Minibinder mutations against a Collimonas XRE-family regulator

The starting design was a 91-residue helical minibinder that lay with its first two helices against a transcriptional regulator from unclassified Collimonas, a protein with an XRE-family helix-turn-helix domain. All structures and outcomes here were predicted by computation, and no affinity was measured.

Target sequence: MVNNYGARLAEALRIAKKDRQELADGIGVSVQAIGQVIAGKTKALTAENSALAAKFLGVDMFWLATGMGKPKIVTKPSSQWPFSISVESFLAIPEEEQNRISEYIEFCVNKWHVAHPPKK

Starting design: MEEREEEREELRERIRERMAELLRKTYKAYQRASEEVRENPSEEALREYLREKARFEFVFGLFFEFDDNENEDEGDLDEYLEMLEFVEALV

Backbone model:
């Protein structure tokens, strides 16, 4: 109950070093709407505005909406990055190349799971 | 009595996790459809975008209804589980 959506939105503003007016201007809502959410008078922003707010503030939309995971930007921290190359090196290549690598990883993982189905 | 409450809390946590996974899936699909319509506009791309947007918005609302509702301790969990299975089949 202490860590509700409004509290997470306020934390996201603090992390991004943005004020409520900047967020309101950035996603196209009134600053009053932001304030009502932070105050707990409104449960959450709409789904679309939540996605826009997360993008604007550089936080994970999933964390903002659910409280699960971490507020960090979508790029995974090194503690959960299983590859020998750095996250920075991966993010430095074009997005198209990043997508190609991700697709190959997914292919390999799916192939392994098909070959090793869970018992029961 | 404690075992029954523990079982109910475990079920609640499992339902919440499934709703969160569904939210993650619909969000990713919404993002992908949004990028597709922006990069390669077409009537089909727009229809897909609108469909995925609606799915994301619906699941988002469902998640907050479940997470915010204090009465889930009273047996509504089976109803949410059935609803989850129904919604998962649609997305």
């Amino acid at each position: 109950m202490v860590n509700n959506y409004g509290a997470r939105l306020a934390e996201a503003l603090r992390i991004a070093k943005k004020d409520r007016q900047e967020l309101a201007d950035g996603i196209g809502v009134s600053v009053q709407a932001i304030g009502q959410v932070i105050a707990g008078k409104t449960k959450a922003l709409t789904a679309e505005n939540s996605a826009l707010a997360a993008k604007f503030l550089g936080v994970d939309m999933f964390w903002l909406a659910t409280g699960m995971g971490k507020p960090k930007i979508v790029t995974k921290p090194s503690s959960q990055w299983p590859f020998s190359i750095s996250v920075e090196s991966f993010l430095a290549i074009p997005e198209e190349e990043q997508n190609r690598i991700s697709e190959y990883i997914e292919f390999c993982v799916n192939k392994w799971h098909v070959a090793h189905p869970p018992k029961k | 009595m404690e075992e029954r409450e523990e079982e109910r809390e475990e079920l609640r946590e499992r339902i919440r996790e499934r709703m969160a996974e569904l939210l993650r899936k619909t969000y990713k699909a919404y993002q992908r459809a949004s990028e597709e319509v922006r990069e390669n506009p077409s009537e089909e791309a727009l229809r897909e975008y609108l469909r995925e947007k609606a799915r994301f918005e619906f699941v988002f609302g469902l998640f907050f209804e479940f997470d915010d509702n204090e009465n889930e301790d009273e047996g509504d969990l089976d109803e949410y589980l059935e609803m989850l299975e129904f919604v998962e089949a649609l997305v």

The binder's helix 1 covered target Met61, Phe62 and Met68. Helix 2 set a row of phenylalanines against the surface around target Ala47 and Ala65, flanked by salt bridges to target Glu48 and Lys43. Each round mutated the parent sequence, meaning the best design so far. Mutated residues below are the binder's, and their contact partners are the target's.

Round 1 combined R16A, R24F, F56W and F60Y. Arg16 had hydrogen-bonded to the Thr66 backbone and touched Met68, while Arg24 lay on Phe62. Phe56 had covered Ala47 and Met61, and Phe60 had covered Thr46, Ala47 and Ser50. The predicted verdict was greatly reduced binding. No reliable pose emerged, perhaps because a hydrogen bond was removed while two packed rings grew.

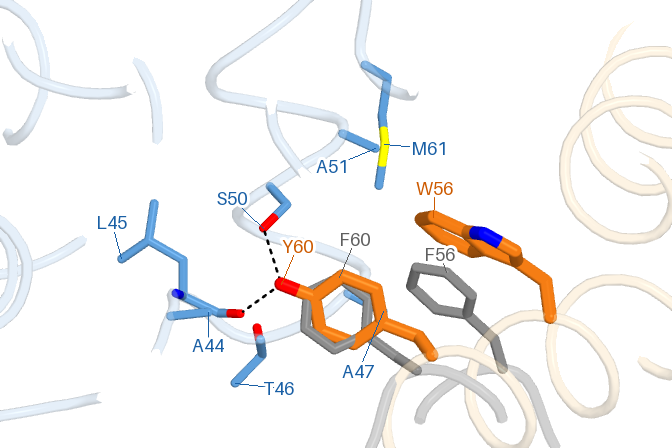
F60Y and F56W near target Thr46, Ala47, Ser50 and Met61, with old side chains gray, new ones orange and target residues blue. Here and below, any dashes link polar atoms that lie close in one sampled model; some don't hold up in repeat predictions, and the text doesn't count them.

Round 2 tried R24K, F63M and F64R. Arg24 had rested on Phe62, Phe63 on Thr66, and Phe64 on Tyr5, Ala44 and Ala65. The modelled interaction suffered badly. The variant could not be placed with confidence, and a charge on the largely nonpolar patch under position 64 was one possible cause.

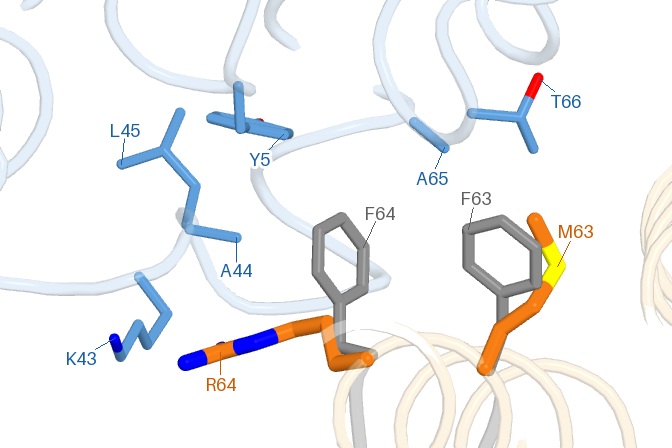
F64R and F63M overlaid on the parent pose, near target Tyr5, Ala44, Ala65 and Thr66.

Round 3 made Q31E and E39R, at helix 1 positions with no steady target contact. Predicted binding went up, and the variant became the parent sequence. Neither new residue made a steady contact, and binder Tyr27 lost its packing on target Ala51, so the contacts did not explain the gain.

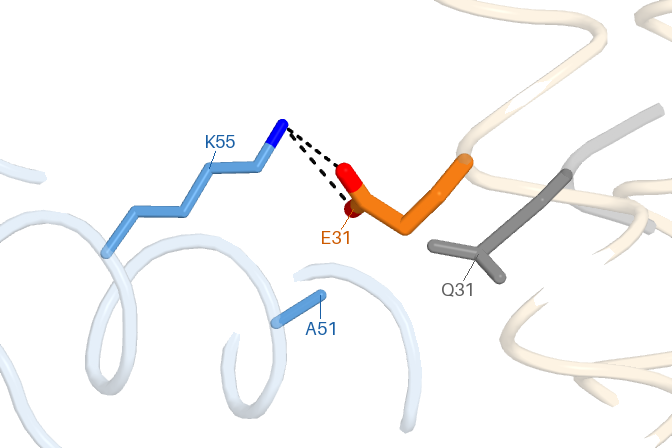
Q31E near target Ala51 and Lys55.

Round 4 introduced Y49K, F56N and F63Q. Tyr49 had grazed Glu48, Phe56 had covered Ala47 and Met61, and Phe63 had met Thr66. The variant was predicted to perform far worse than the parent sequence. Its placement was uncertain, and trading aromatic rings for polar groups probably removed useful hydrophobic packing.

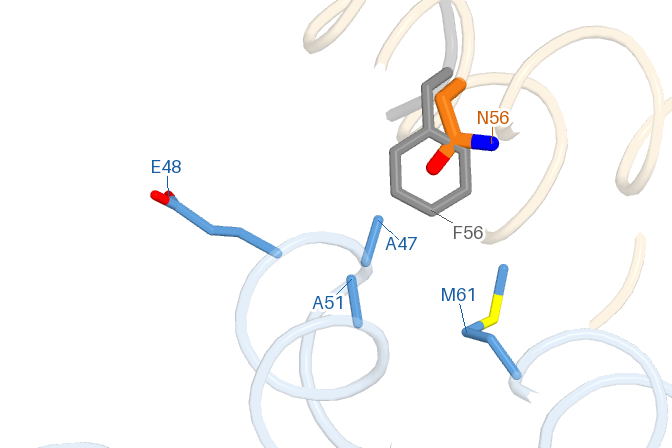
F56N overlaid on the parent pose, near target Ala47 and Met61.

Round 5 brought together F60Y, F63L and D68Y. Phe60 had lain across Ala44, Thr46, Ala47 and Ser50, Phe63 had touched Thr66, and Asp68 had only brushed Lys43 in this model. The computed verdict was much weaker binding. There was no dependable pose, though a tyrosine hydroxyl may have been hard to accommodate at position 60.

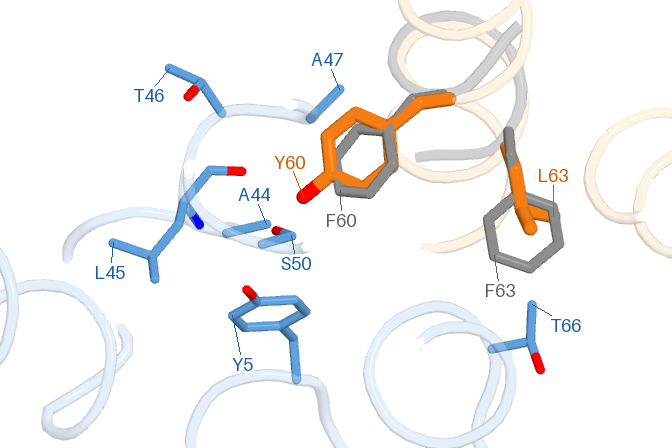
F60Y and F63L overlaid on the parent pose, near target Ala44, Ala47, Ser50 and Thr66.

Round 6 tested E35S, L50R and F64Q. Glu35 and Leu50 had no steady partners, whereas Phe64 had packed against Tyr5, Ala44 and Ala65. The predicted interaction benefited, and all three mutations were carried forward. Gln64 kept the Ala44 contact and hydrogen-bonded to the Ala65 backbone, and binder Phe60 now reached Ala65 too. Ser35 and Arg50 made no steady contacts. A neutral amide may have suited this exposed backbone better than a ring or the earlier arginine, although F64Q was not tested alone.

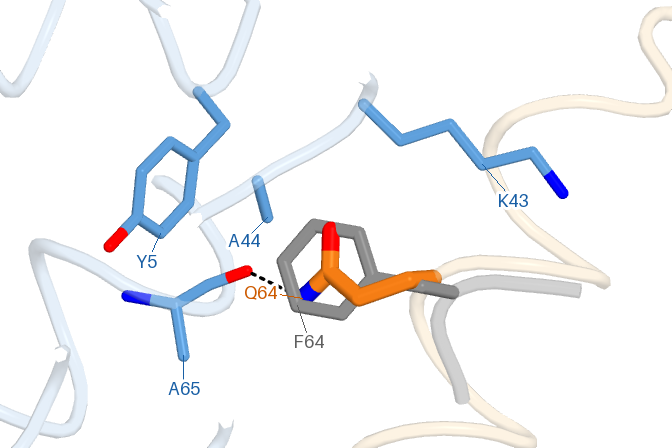
F64Q near target Tyr5, Lys43, Ala44 and Ala65.

Round 7 made A20I, L23K and E57K. Ala20 had sat against Phe62 and Met68, Leu23 had skimmed Ala65 and Thr66, and Glu57 had touched Ala47 close to the like-charged Glu48. Modelled binding dropped steeply. No convincing complex formed. Crowding at position 20 or a charge at position 23 may have outweighed any relief of the repulsion.

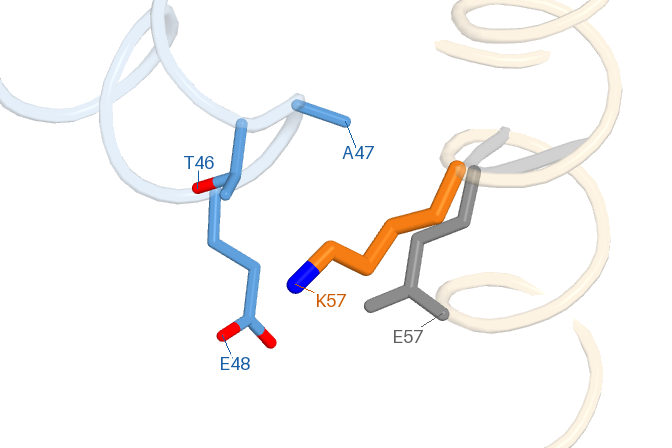
E57K overlaid on the parent pose, near target Thr46, Ala47 and Glu48.

Round 8 combined R16L, Y27R, Y30K and F60Y. Arg16 had contacted Thr66 and Met68, Tyr27 had rested on Met61, Tyr30 had grazed Glu48, and Phe60 had spanned the patch from Ala44 to Ser50, plus Ala65. In the prediction, the variant fell far below the parent sequence. It had no trustworthy pose, like the other F60Y variants, but the loss of Arg16's hydrogen bond could also have mattered.

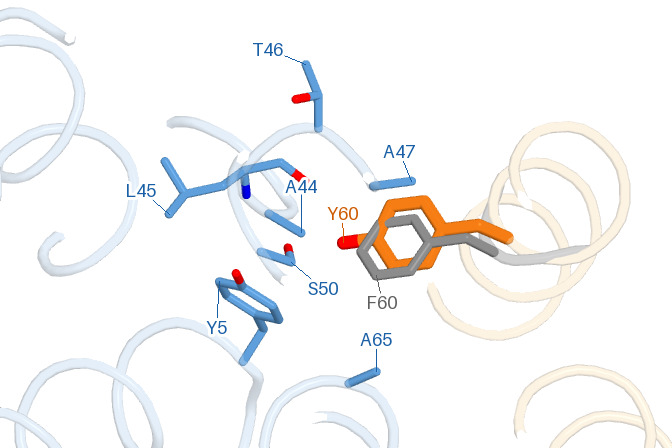
F60Y overlaid on the parent pose, near target Ala44, Thr46, Ala47, Ser50 and Ala65.

Round 9 tried A20M, E31F, K53L and E57I. Ala20 had faced Phe62 and Met68, and Glu57 had touched Ala47. Glu31 had by now formed a salt bridge with Lys55, alongside the one from Lys53 to Glu48. The verdict was a large loss of predicted binding. The pose was unresolved, plausibly because hydrophobic residues could not replace the charge pairs and methionine crowded position 20.

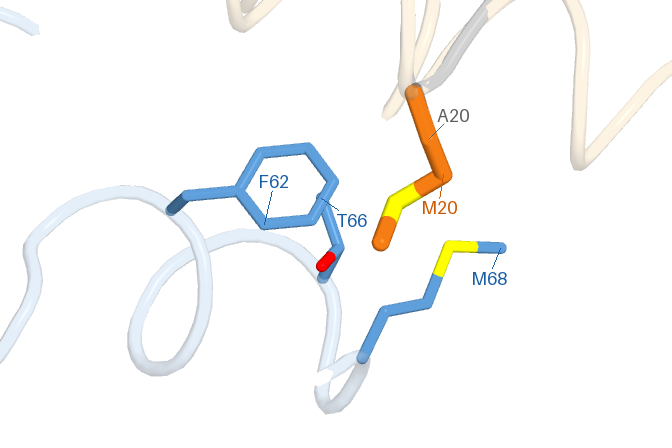
A20M overlaid on the parent pose, near target Phe62, Thr66 and Met68.

Round 10 introduced R24F, Y27V and D68E. Arg24 had lain on Phe62 and Tyr27 on Met61, while Asp68 had packed and paired with Lys43. The computed interaction suffered heavily. Phe24 touched Phe62, Glu106 and Phe107, Val27 still met Met61, and Glu68 kept the salt bridge. However, binder Glu31 lost its bridge to target Lys55, suggesting that the new packing came with a less favorable seating of helix 1.

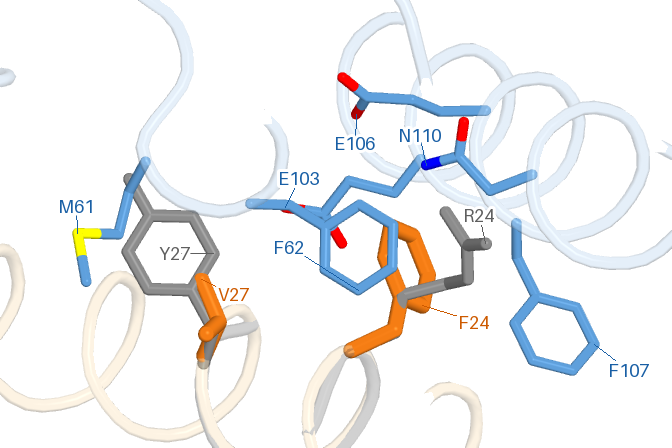
R24F and Y27V, with the parent overlaid on the new pose, near target Met61, Phe62, Glu106 and Phe107.

Round 11 tested R24T, E57D, F63M and E65R. Arg24 had touched Phe62, Glu57 had touched Ala47, Phe63 had touched Thr66, and Glu65 had no steady partner. Predicted binding went down sharply. With no credible pose, the cause stayed open, though reduced packing at positions 24 and 63 was a candidate.

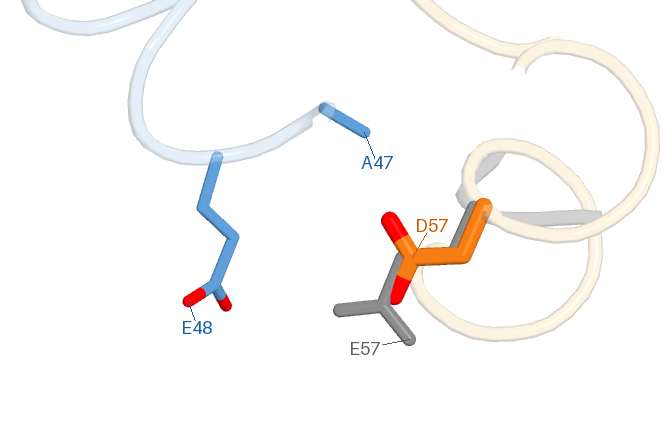
E57D overlaid on the parent pose, near target Ala47 and Glu48.

Round 12 made A20V, Y27F and F60I. Ala20 had fitted against Phe62 and Met68, Tyr27 against Met61, and Phe60 across the patch around Ala47. The variant was expected to bind far less well than the parent sequence. It found no settled position. Although all the new residues were hydrophobic, branched valine and isoleucine may have fitted poorly where a methyl group and a flat ring had been.

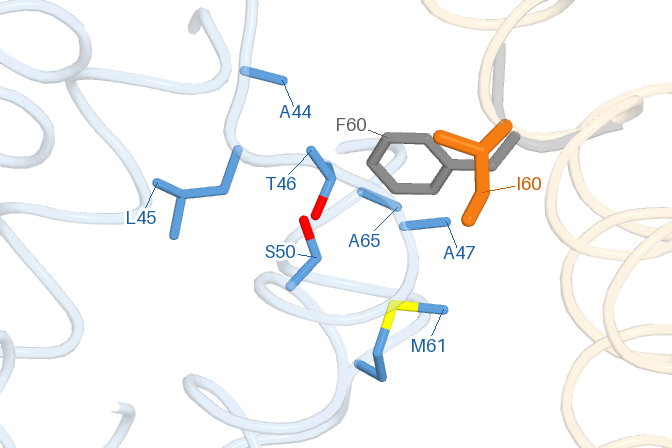
F60I overlaid on the parent pose, near target Ala44, Ala47, Ser50 and Ala65.

Round 13 paired Y27S with D68S. Tyr27 had covered Met61, and Asp68 had made a salt bridge with Lys43. The modelled verdict was severely reduced binding. No reliable complex was obtained, and the short serines probably left both target side chains poorly engaged.

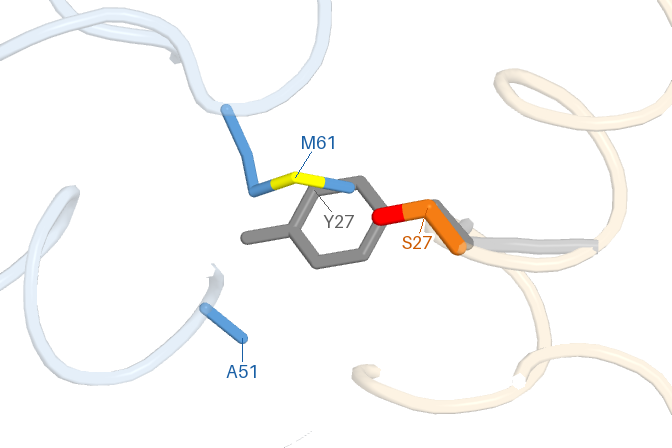
Y27S overlaid on the parent pose, near target Ala51 and Met61.

Round 14 combined E17L, E65D, D68T and D76E. Glu17 had brushed Met68 and Asp68 had paired with Lys43, while Glu65 and helix 3's Asp76 had no steady partners. The interaction was predicted to benefit, and this became the parent sequence. Asp65 took over the salt bridge to Lys43, and Thr68 packed against the same lysine. Leu17 still only brushed Met68, and Glu76 made no steady contact. The rearrangement around Lys43 was a plausible explanation, though no mutation was isolated.

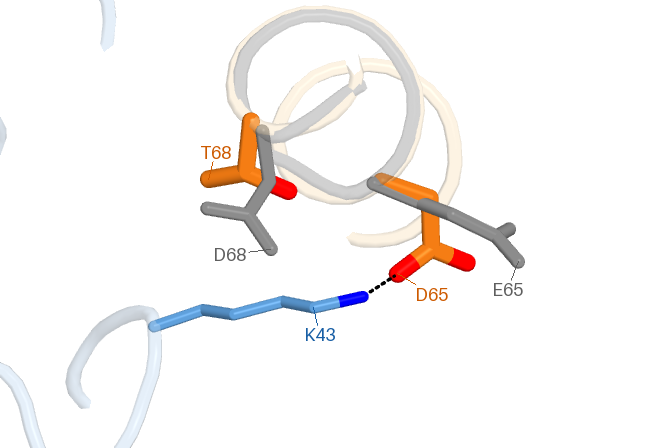
D68T and E65D, with the parent overlaid on the new pose, near target Lys43.

Round 15 tried K53S and E57S. Lys53 had formed a salt bridge with Glu48, and Glu57 had packed on Ala47 near that same acid. Computed binding stayed about level, and the parent sequence was retained. Ser53 hydrogen-bonded to Glu48, while Ser57 just grazed Ala47. Removing an attraction and a repulsion together may have balanced out.

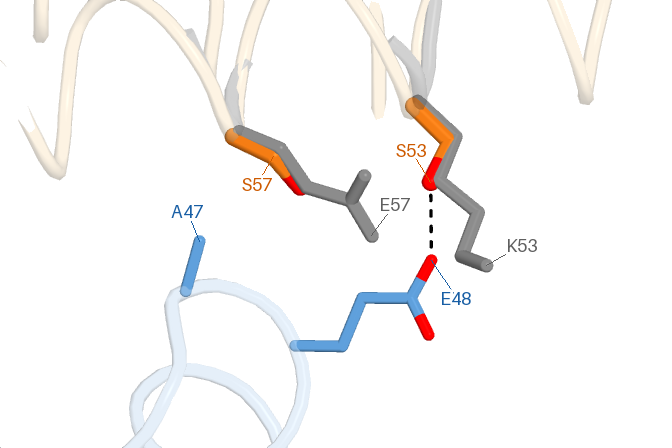
E57S and K53S, with the parent overlaid on the new pose, near target Ala47 and Glu48.

Round 16 introduced L17I, Y27W and F60L. Leu17 had skimmed Met68, Tyr27 had lain on Met61, and Phe60's broad footprint now included Met61 too. The variant performed far worse than the parent sequence in the model. Its pose was doubtful. Leucine may have covered too little at position 60, or tryptophan may have been too bulky at 27.

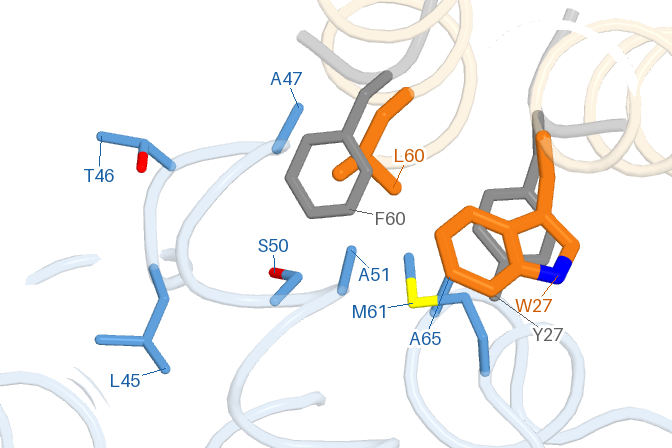
F60L and Y27W near target Ala47, Ser50, Ala51 and Met61.

Round 17 paired E31I with Y49L. Glu31 had bridged to Lys55, and Tyr49 had come to hydrogen-bond with Glu48. The predicted verdict was reduced binding. Neither Ile31 nor Leu49 held a steady contact, suggesting that these polar links had been useful and that hydrophobic side chains found nothing to replace them.

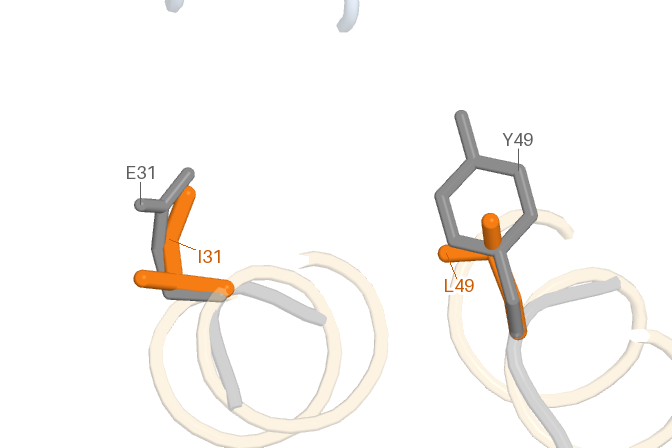
E31I and Y49L, with the parent overlaid on the new pose and no target residue close enough to draw.

Round 18 tested Y27L, K53R and D65W. Tyr27 had packed on Met61, while Lys53 and Asp65 had paired with Glu48 and Lys43, respectively. The modelled interaction suffered greatly. Leu27 still touched Met61, and Arg53 packed and paired with Glu48. Trp65 lay against Lys43 without a salt bridge, and binder Glu31 lost its bridge to target Lys55. Those lost charge pairs may have outweighed the added packing.

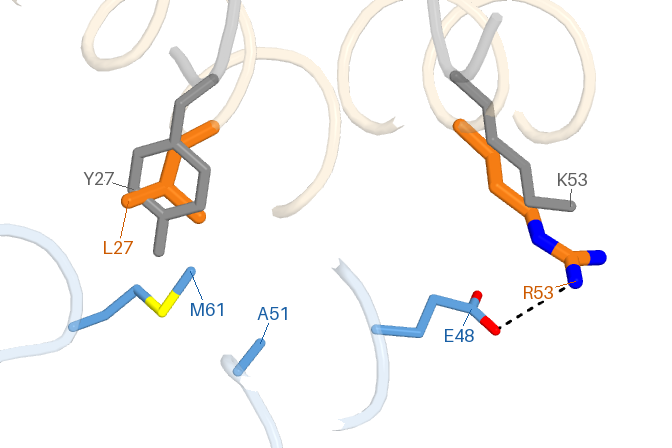
Y27L and K53R near target Glu48, Ala51 and Met61.

Round 19 made Y27H, K53S and G61E. Tyr27 had rested on Met61, Lys53 had paired with Glu48, and Gly61 had no steady partner. Predicted binding essentially stayed put, so the parent sequence stood. His27 kept the Met61 contact, Ser53 and Glu61 made no steady contacts, and binder Glu57 no longer sat close to target Glu48. Histidine's polar ring apparently stood in for tyrosine, and the eased repulsion may have offset the lost salt bridge.

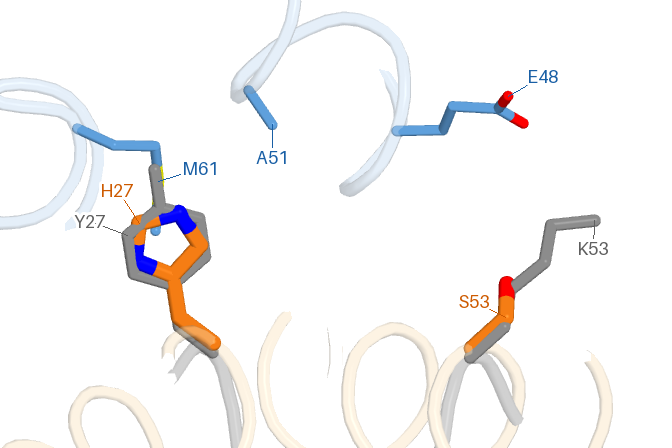
Y27H and K53S near target Glu48, Ala51 and Met61.

The best design overall came from round 14 and carried E17L, Q31E, E35S, E39R, L50R, F64Q, E65D, D68T and D76E. It had a confidently modelled interface and was predicted to bind far better than the starting design.

Final design: MEEREEEREELRERIRLRMAELLRKTYKAYERASSEVRRNPSEEALREYRREKARFEFVFGLFQDFDTNENEDEGELDEYLEMLEFVEALV

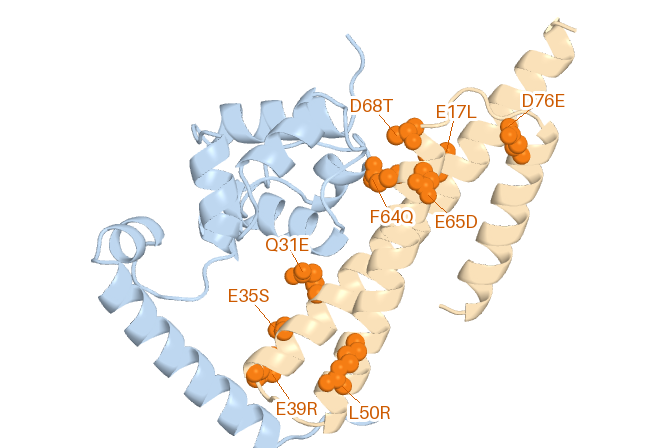
The final complex, with the target pale blue, the binder pale orange and side chains that differ from the start shown as orange spheres.

Because mutations always came in groups, the preferences at single positions remained inferences. The predictions favored keeping the binder's Phe56, Phe60 and Phe63 over the target surface formed by Ala47, Met61, Ala65 and Thr66. On helix 1 they favored a small Ala20 against Phe62 and Met68, with Arg16 reaching the Thr66 backbone and Arg24 lying on Phe62. Every variant that altered one of these positions fared far worse. Binder position 27 appeared to need a moderately sized polar ring, tyrosine or histidine, over target Met61.

Around that core, the predictions favored polar partners: binder Gln64 for the target's Ala65 backbone, Glu31 for Lys55, Asp65 with Thr68 for Lys43, and Tyr30 and Tyr49 for Glu48. Binder Lys53 and Glu57 were more negotiable, since variants with serine there held level. The changes to avoid were enlarging position 20, replacing the core phenylalanines even with similar residues, and trading the charge pairs with the target's lysines for hydrophobic bulk.